Tuning a nanobody against a Cytophagales (2Fe-2S) ferredoxin

The target is a (2Fe-2S) ferredoxin from Cytophagales. Its site spans one face of a helix, the neighbouring strands and nearby loops.

Target sequence: MKHFSRSPECVFYVCCGSKCKKLGGKHLYKQMKGEVKHRHLKRHAQVIKTGCTDRCKMGPIVAVMPRNEWLLQVTEEMAVGLIHEYSKK

Starting nanobody: EVQLVESGGGLVQPGGSLTLSCAASGFTVSSYLMAWYRQAPGKKRELVAFITRSGIIVYMDSVKGRFTISRDNAKNSVYLQMNSLRAEDTAVYYCAALDYSRGRYSWGQGTLVTVSS

Here is the predicted structure of the unmutated complex.
């Protein structure tokens, strides 16, 4: 069992349902995970893919927790900025 | 109908400052993601900064530390304070709002900023 020292300060849920994938959701998910790893932020932020969020036609969709902020039509540029600003120490 | 009207552009010397304004009608600015974009001649429109409904503010690296986005809910307006301007900041600046009901951005007509000696 892995040691789990603390919960992350924020979680980014990325919609990867079938329609959201066509709008680039899976690609966005991979880019965001890479950014978290690249900046060594895994202890502070998690990026989790989800299935259909019932808003897939407005994709790509990212929900930011615990703030519960739902963002639509998220570009890679926006998502990278969110990780940098929201996950800063 | 959603409408965005930018103002405050002009000619300024390098190192100078300008404040851009975006007056919104047909929606409440605090209920939408609001953004500033810019487009230099011959280049793609690029994101400058945005503010989310909950107040998360993000700046692109090219403007971080020099530009400040703000929102005035009472005036239903968004601002971009631009300091330490450079020739590279010359562009038409656009205000944008993510229209959640249509799932698309609404855009203003733009305001020109020219940074030249």
């Amino acid at each position: 069992m892995k040691h789990f020292s603390r919960s992350p300060e924020c979680v980014f849920y990325v919609c990867c349902g079938s329609k959201c994938k066509k709008l680039g959701g899976k690609h966005l998910y991979k880019q965001m995970k890479g950014e978290v790893k690249h900046r060594h932020l895994k202890r502070h932020a998690q990026v989790i893919k989800t299935g259909c969020t019932d808003r897939c036609k407005m994709g790509p969709i990212v929900a930011v927790m615990p703030r519960n902020e739902w963002l639509l039509q998220v570009t890679e540029e926006m998502a990278v900025g969110l990780i940098h600003e929201y996950s800063k120490k | 109908e959603v409408q965005l009207v930018e103002s405050g552009g002009g000619l300024v010397q390098p190192g100078g400052s300008l404040t851009l304004s975006c007056a919104a009608s047909g929606f409440t600015v605090s209920s939408y993601l609001m953004a500033w974009y810019r487009q230099a001649p011959g280049k793609k429109r690029e994101l400058v900064a945005f503010i989310t409904r909950s107040g998360i503010i993000v700046y692109m690296d090219s403007v971080k530390g020099r530009f400040t986005i703000s929102r005035d809910n009472a005036k239903n307006s968004v601002y971009l304070q631009m300091n330490s301007l450079r020739a590279e900041d010359t562009a038409v600046y656009y205000c944008a709002a993510l229209d959640y009901s249509r799932g698309r951005y609404s855009w203003g007509q733009g305001t020109l900023v020219t940074v030249s000696s």

All structures and changes in binding here are predictions, not measurements. Numbering is sequential along each chain, without an antibody scheme, and residues are the nanobody's unless labelled as the target's.

At the start, CDR2 lays F50 and V58 against the target's helix, while T52 and S54 hydrogen bond to target E69. In CDR3, L98 and Y100 rest on target L72. Each round mutates the reference, meaning the best design so far.

Round 1 is I57->H, and the variant's predicted grip is about as tight as before. Either side chain only grazes target E85, which probably explains the tolerance at this CDR2 position. The reference stays.

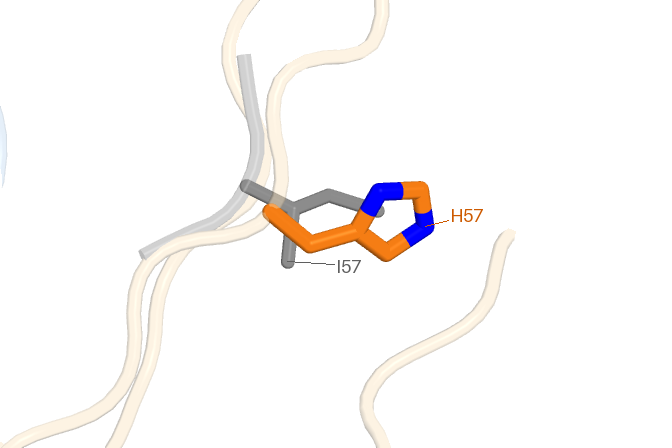
I57->H, with the old side chain gray and the new one orange; target residues, blue in close-ups, are too distant to be drawn here. Only one of the repeated predictions is pictured each time, with dashes for its possible hydrogen bonds; the text counts only contacts that most of the models share.

In round 2, assuming the binder acquires G103->E, the complex is expected to be more stable. This CDR3 glycine has a backbone hydrogen bond to target Q73. Glutamate instead leans on target R55, where its negative charge may be welcome. The pose also shifts, bringing L33 and F50 onto target L71 and costing Y100 a hydrogen bond to the backbone of target W70, so the benefit may not be local. This becomes the reference.

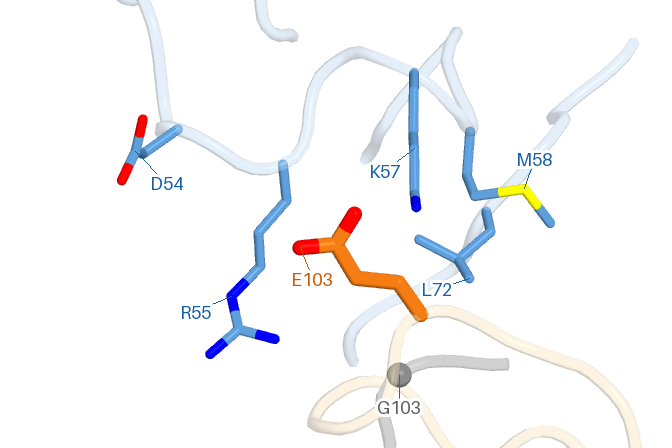
G103->E near target R55, K57 and M58, with the old binder laid onto the new pose.

With I57->T + L98->F in round 3, predicted binding weakens. Position 57 still skims target E85 and position 98 still meets target L72, so the contacts don't explain the loss. Neither mutation is kept.

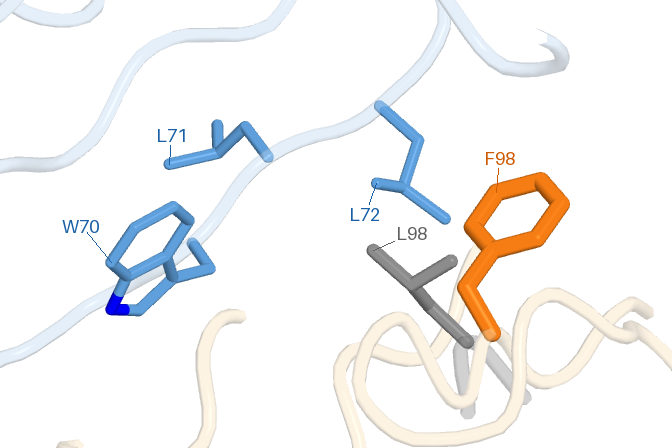
L98->F beside target W70, L71 and L72.

Round 4 tries L98->F alone, and the model says it weakens the interface. The ring keeps target L72 and reaches target M58, but the pose moves and L33 and F50 leave target L71. The extra bulk may be hard to fit in this version of CDR3. The reference stands.

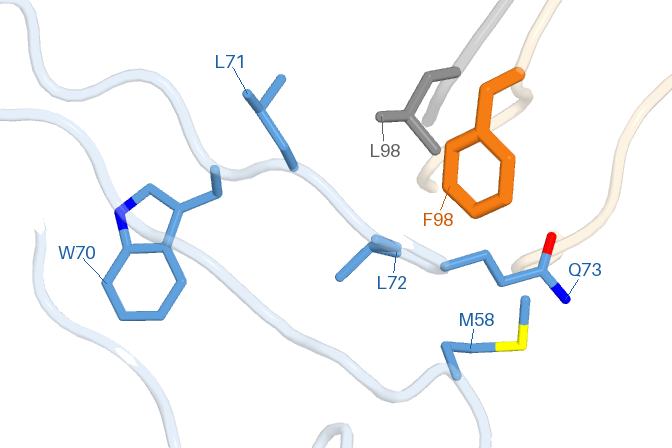
L98->F with target M58, L71, L72 and Q73.

Round 5 is Y100->I + R104->F, and the predicted grip is far looser. In the reference, Y100 lies against target R55, W70 and L72 and bonds to R55 through its backbone, whereas R104 only brushes target L72. The variant cannot be placed reliably. Losing the tyrosine is the likelier cause, though the pair doesn't isolate it. Both mutations are dropped.

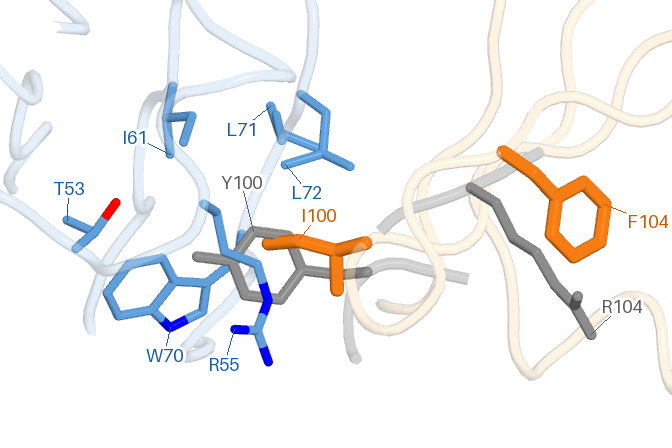
Y100->I + R104->F near target R55, W70 and L72.

In round 6, if the binder takes S101->D, the complex is expected to be about as stable as before. This CDR3 position goes from a faint touch on target R55 to a backbone hydrogen bond with it, which apparently adds little. The reference is unchanged.

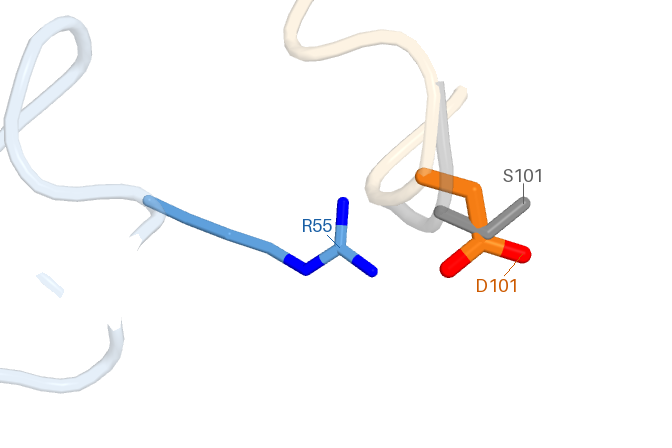
S101->D next to target R55.

With L98->F + E103->A + Y105->I in round 7, predicted binding improves. F98 stays on target L72, and A103 largely lets go of target R55. I105 settles against target M58 and Q73, where tyrosine only skims L72 and Q73. Since L98->F hurts alone, the smaller side chains at 103 and 105 may make room for it or simply outweigh its cost. All three go into the new reference.

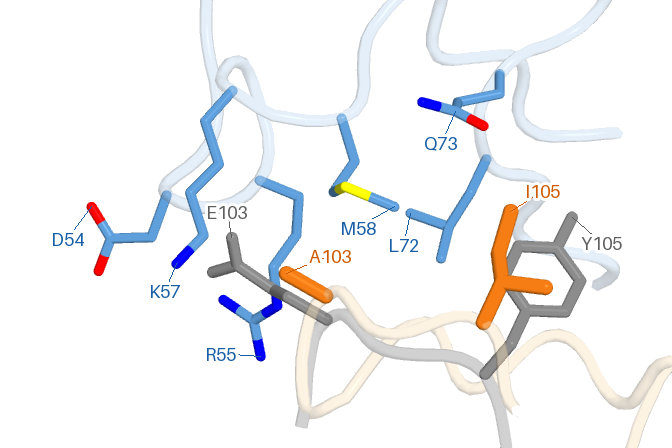
E103->A + Y105->I near target R55, M58, L72 and Q73.

Round 8 is V58->S, which the model says weakens the interface. Valine covers target G81 and L82 on the helix, while serine reaches only G81. A helix glycine leaves a shallow dip, and a branched, nonpolar side chain probably fills it better than a small hydroxyl. Valine stays.

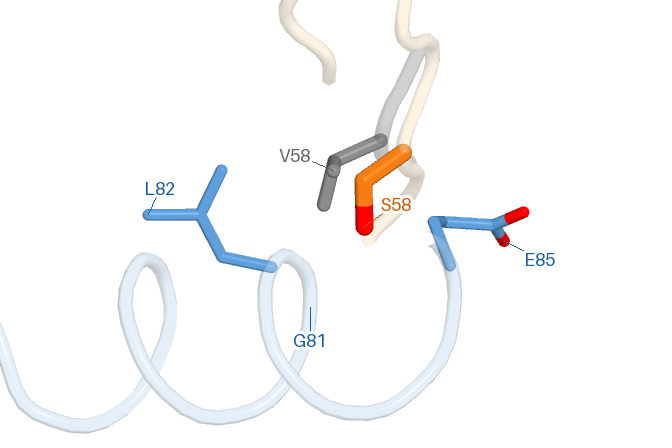
V58->S facing target G81, L82 and E85.

In round 9, the S54->K + V58->S + Y100->L variant's predicted grip is far looser, and no dependable pose emerges. The mutations remove the serine that hydrogen bonds to target R67 and E69, the valine on the helix, and the ring lying across target R55, I61, W70 and L72. V58->S already costs something alone, but the shares of the other two are unknown. None is kept.

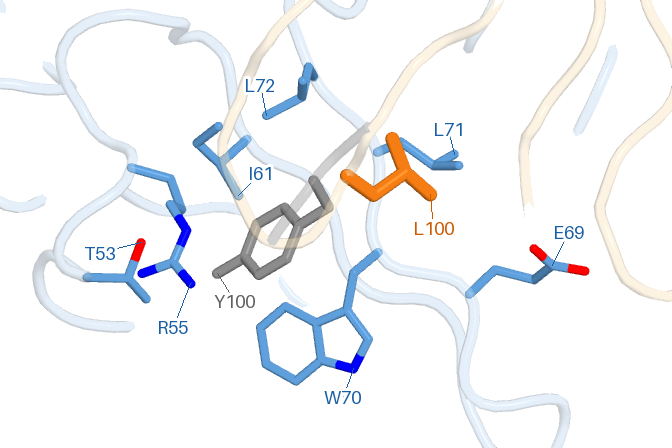
Y100->L near target R55, I61, W70 and L72, with the variant laid onto the earlier design's pose.

In round 10, assuming F50->M + S54->R + Y100->E, the complex is expected to be far less stable. Again the pose is uncertain. Besides the side chains of S54 and Y100, this gives up the F50 ring on target M78 and L82. Arginine near target R67 could be repelled, and glutamate seems a poor stand-in for an aromatic face, but neither effect is isolated. The reference holds.

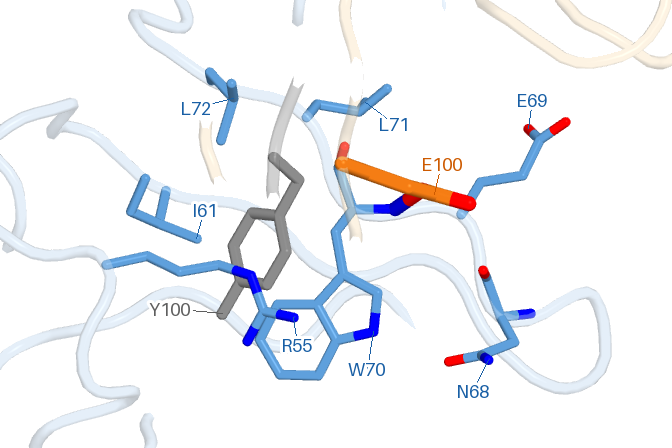
Y100->E near target R55, E69, W70 and L72.

With I57->T alone in round 11, predicted binding holds steady. Threonine hardly touches target E85, just like isoleucine and histidine. That fits L98->F being the trouble in round 3. Isoleucine remains.

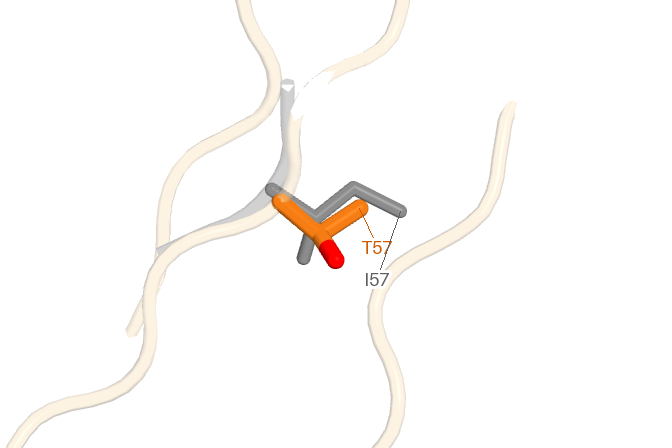
I57->T, with no target residue near enough to be drawn.

Round 12 is Y32->T + S101->D, and the model says the pair strengthens the interface. Position 32, in CDR1, has no consistent target contact before or after. In this background, position 101 makes a backbone hydrogen bond to target R55 as either serine or aspartate. I105 picks up target L72, but otherwise the contacts say little about the gain. S101->D is neutral in round 6, though with a different CDR3, so neither mutation can take the credit. Both enter the reference.

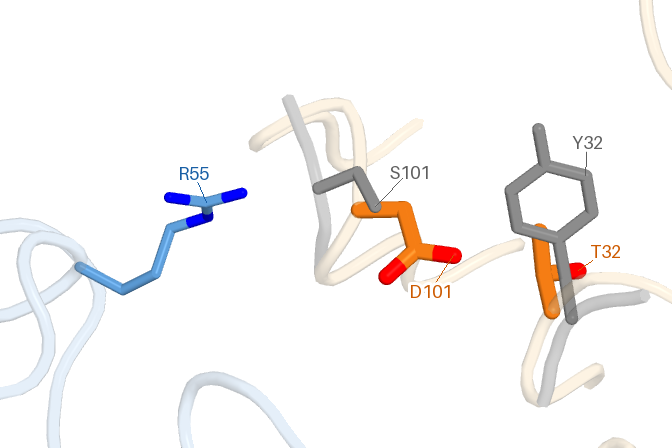
Y32->T + S101->D, shown with target R55.

In round 13, the Y100->N + A103->T variant's predicted grip is far looser. Asparagine keeps target W70 but loses R55 and L72. Threonine presses on target R55, K57 and M58, where alanine makes only light contact. The hydrogen bonds from T52 to target E69 and from D101 to target R55 also disappear. A short amide probably cannot span the patch that tyrosine covers, although crowding at 103 may contribute. The pair is discarded.

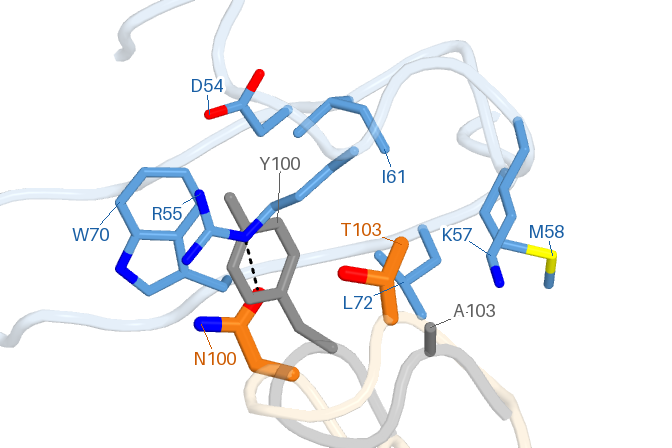
Y100->N + A103->T among target R55, K57, M58, W70 and L72.

In round 14, should the binder acquire T52->R, the complex is expected to be far less stable. Threonine hydrogen bonds to target E69. Arginine makes a salt bridge there and reaches target L82, but it also brings its positive charge close to target R67. Repulsion and bulk plausibly outweigh the salt bridge, so check an acid's neighbours before pairing it with a base. T52 stays.

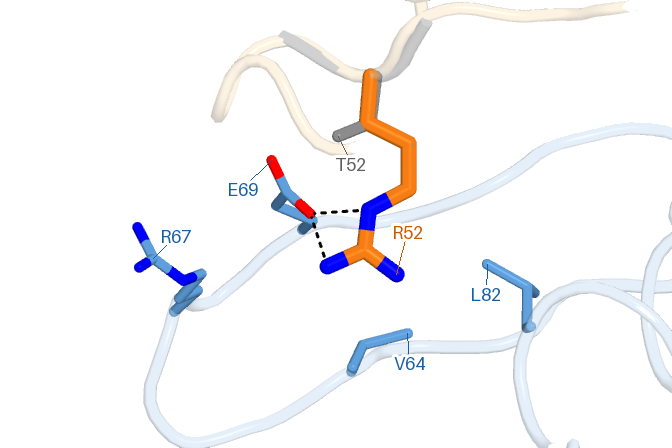
T52->R near target R67, E69 and L82.

With I56->Y + I57->K in round 15, predicted binding weakens sharply. I56 rests on target R67 and E85. Tyrosine trades E85 for target Y86 and adds a hydrogen bond to R67, while K57 remains at the fringe. Across the interface, I105 loses target L72. These contacts don't readily explain so large a drop. The tolerance at 57 casts suspicion on the tyrosine, but lysine is never tried alone. Neither is kept.

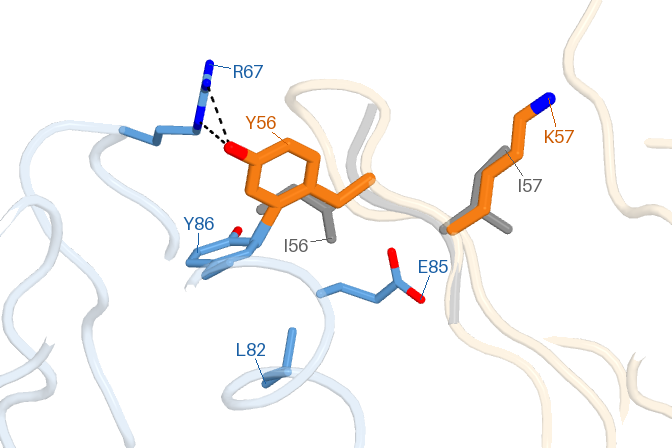
I56->Y + I57->K beside target R67, E85 and Y86.

Round 16 is T52->Y, and the model says it greatly weakens the interface. The threonine that bonds to target E69 is gone, and the variant has no trustworthy pose. Together with round 14, this suggests that position 52 has little room for a large side chain, charged or not. The reference stays.

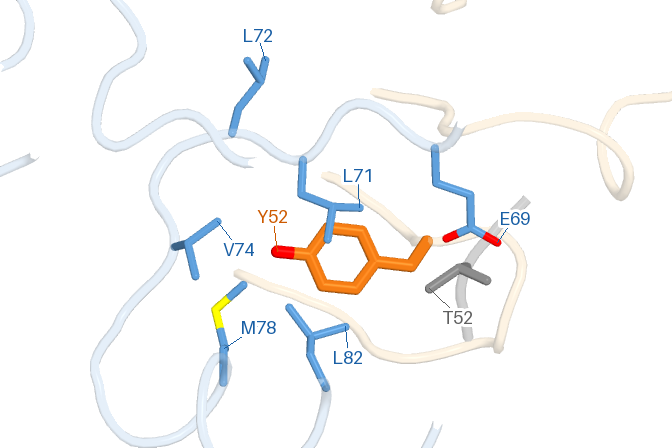
T52->Y near target E69, L71, M78 and L82.

The best design overall is the round 12 reference, which is predicted to bind far better than the start. It carries Y32->T + L98->F + S101->D + G103->A + Y105->I, with position 103 arriving by way of glutamate.

Final nanobody: EVQLVESGGGLVQPGGSLTLSCAASGFTVSSTLMAWYRQAPGKKRELVAFITRSGIIVYMDSVKGRFTISRDNAKNSVYLQMNSLRAEDTAVYYCAAFDYDRARISWGQGTLVTVSS

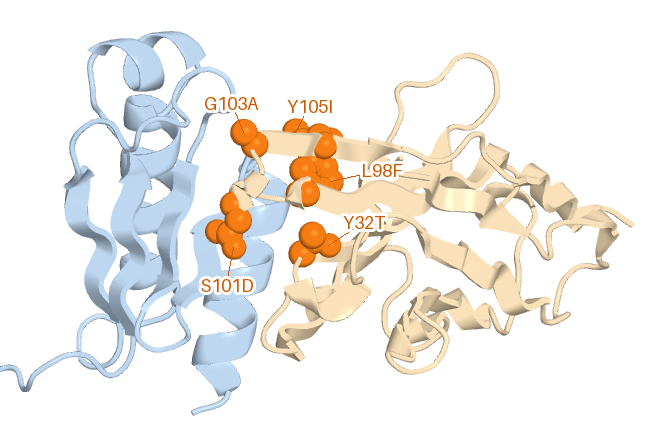
The final complex, with the target pale blue, the binder pale orange and the side chains that differ from the start as orange spheres.

The predictions favor a binder that holds this target in two places. In CDR2, they favor small hydroxyl side chains, T52 at target E69 and S54 at target R67 and E69. Around these sit nonpolar ones: F50 on target M78 and L82, V58 on target G81 and L82, and I56 between target R67 and E85. Of these, only 52 and 58 are tested singly. In CDR3, they favor tyrosine at 100 across target R55, W70 and L72, since every variant lacking it does far worse, although always with other mutations alongside. The backbone of D101 also holds target R55, and I105 covers target M58, L72 and Q73.

The predicted gains come mostly from adjusting CDR3 around Y100, and they depend on context: F98 is disfavored alone but accepted with A103 and I105. Position 57 tolerates histidine or threonine without benefit. The predictions argue against bulky side chains at 52, probably against positive charge beside target R67, and against serine at 58 or giving up the ring at 100.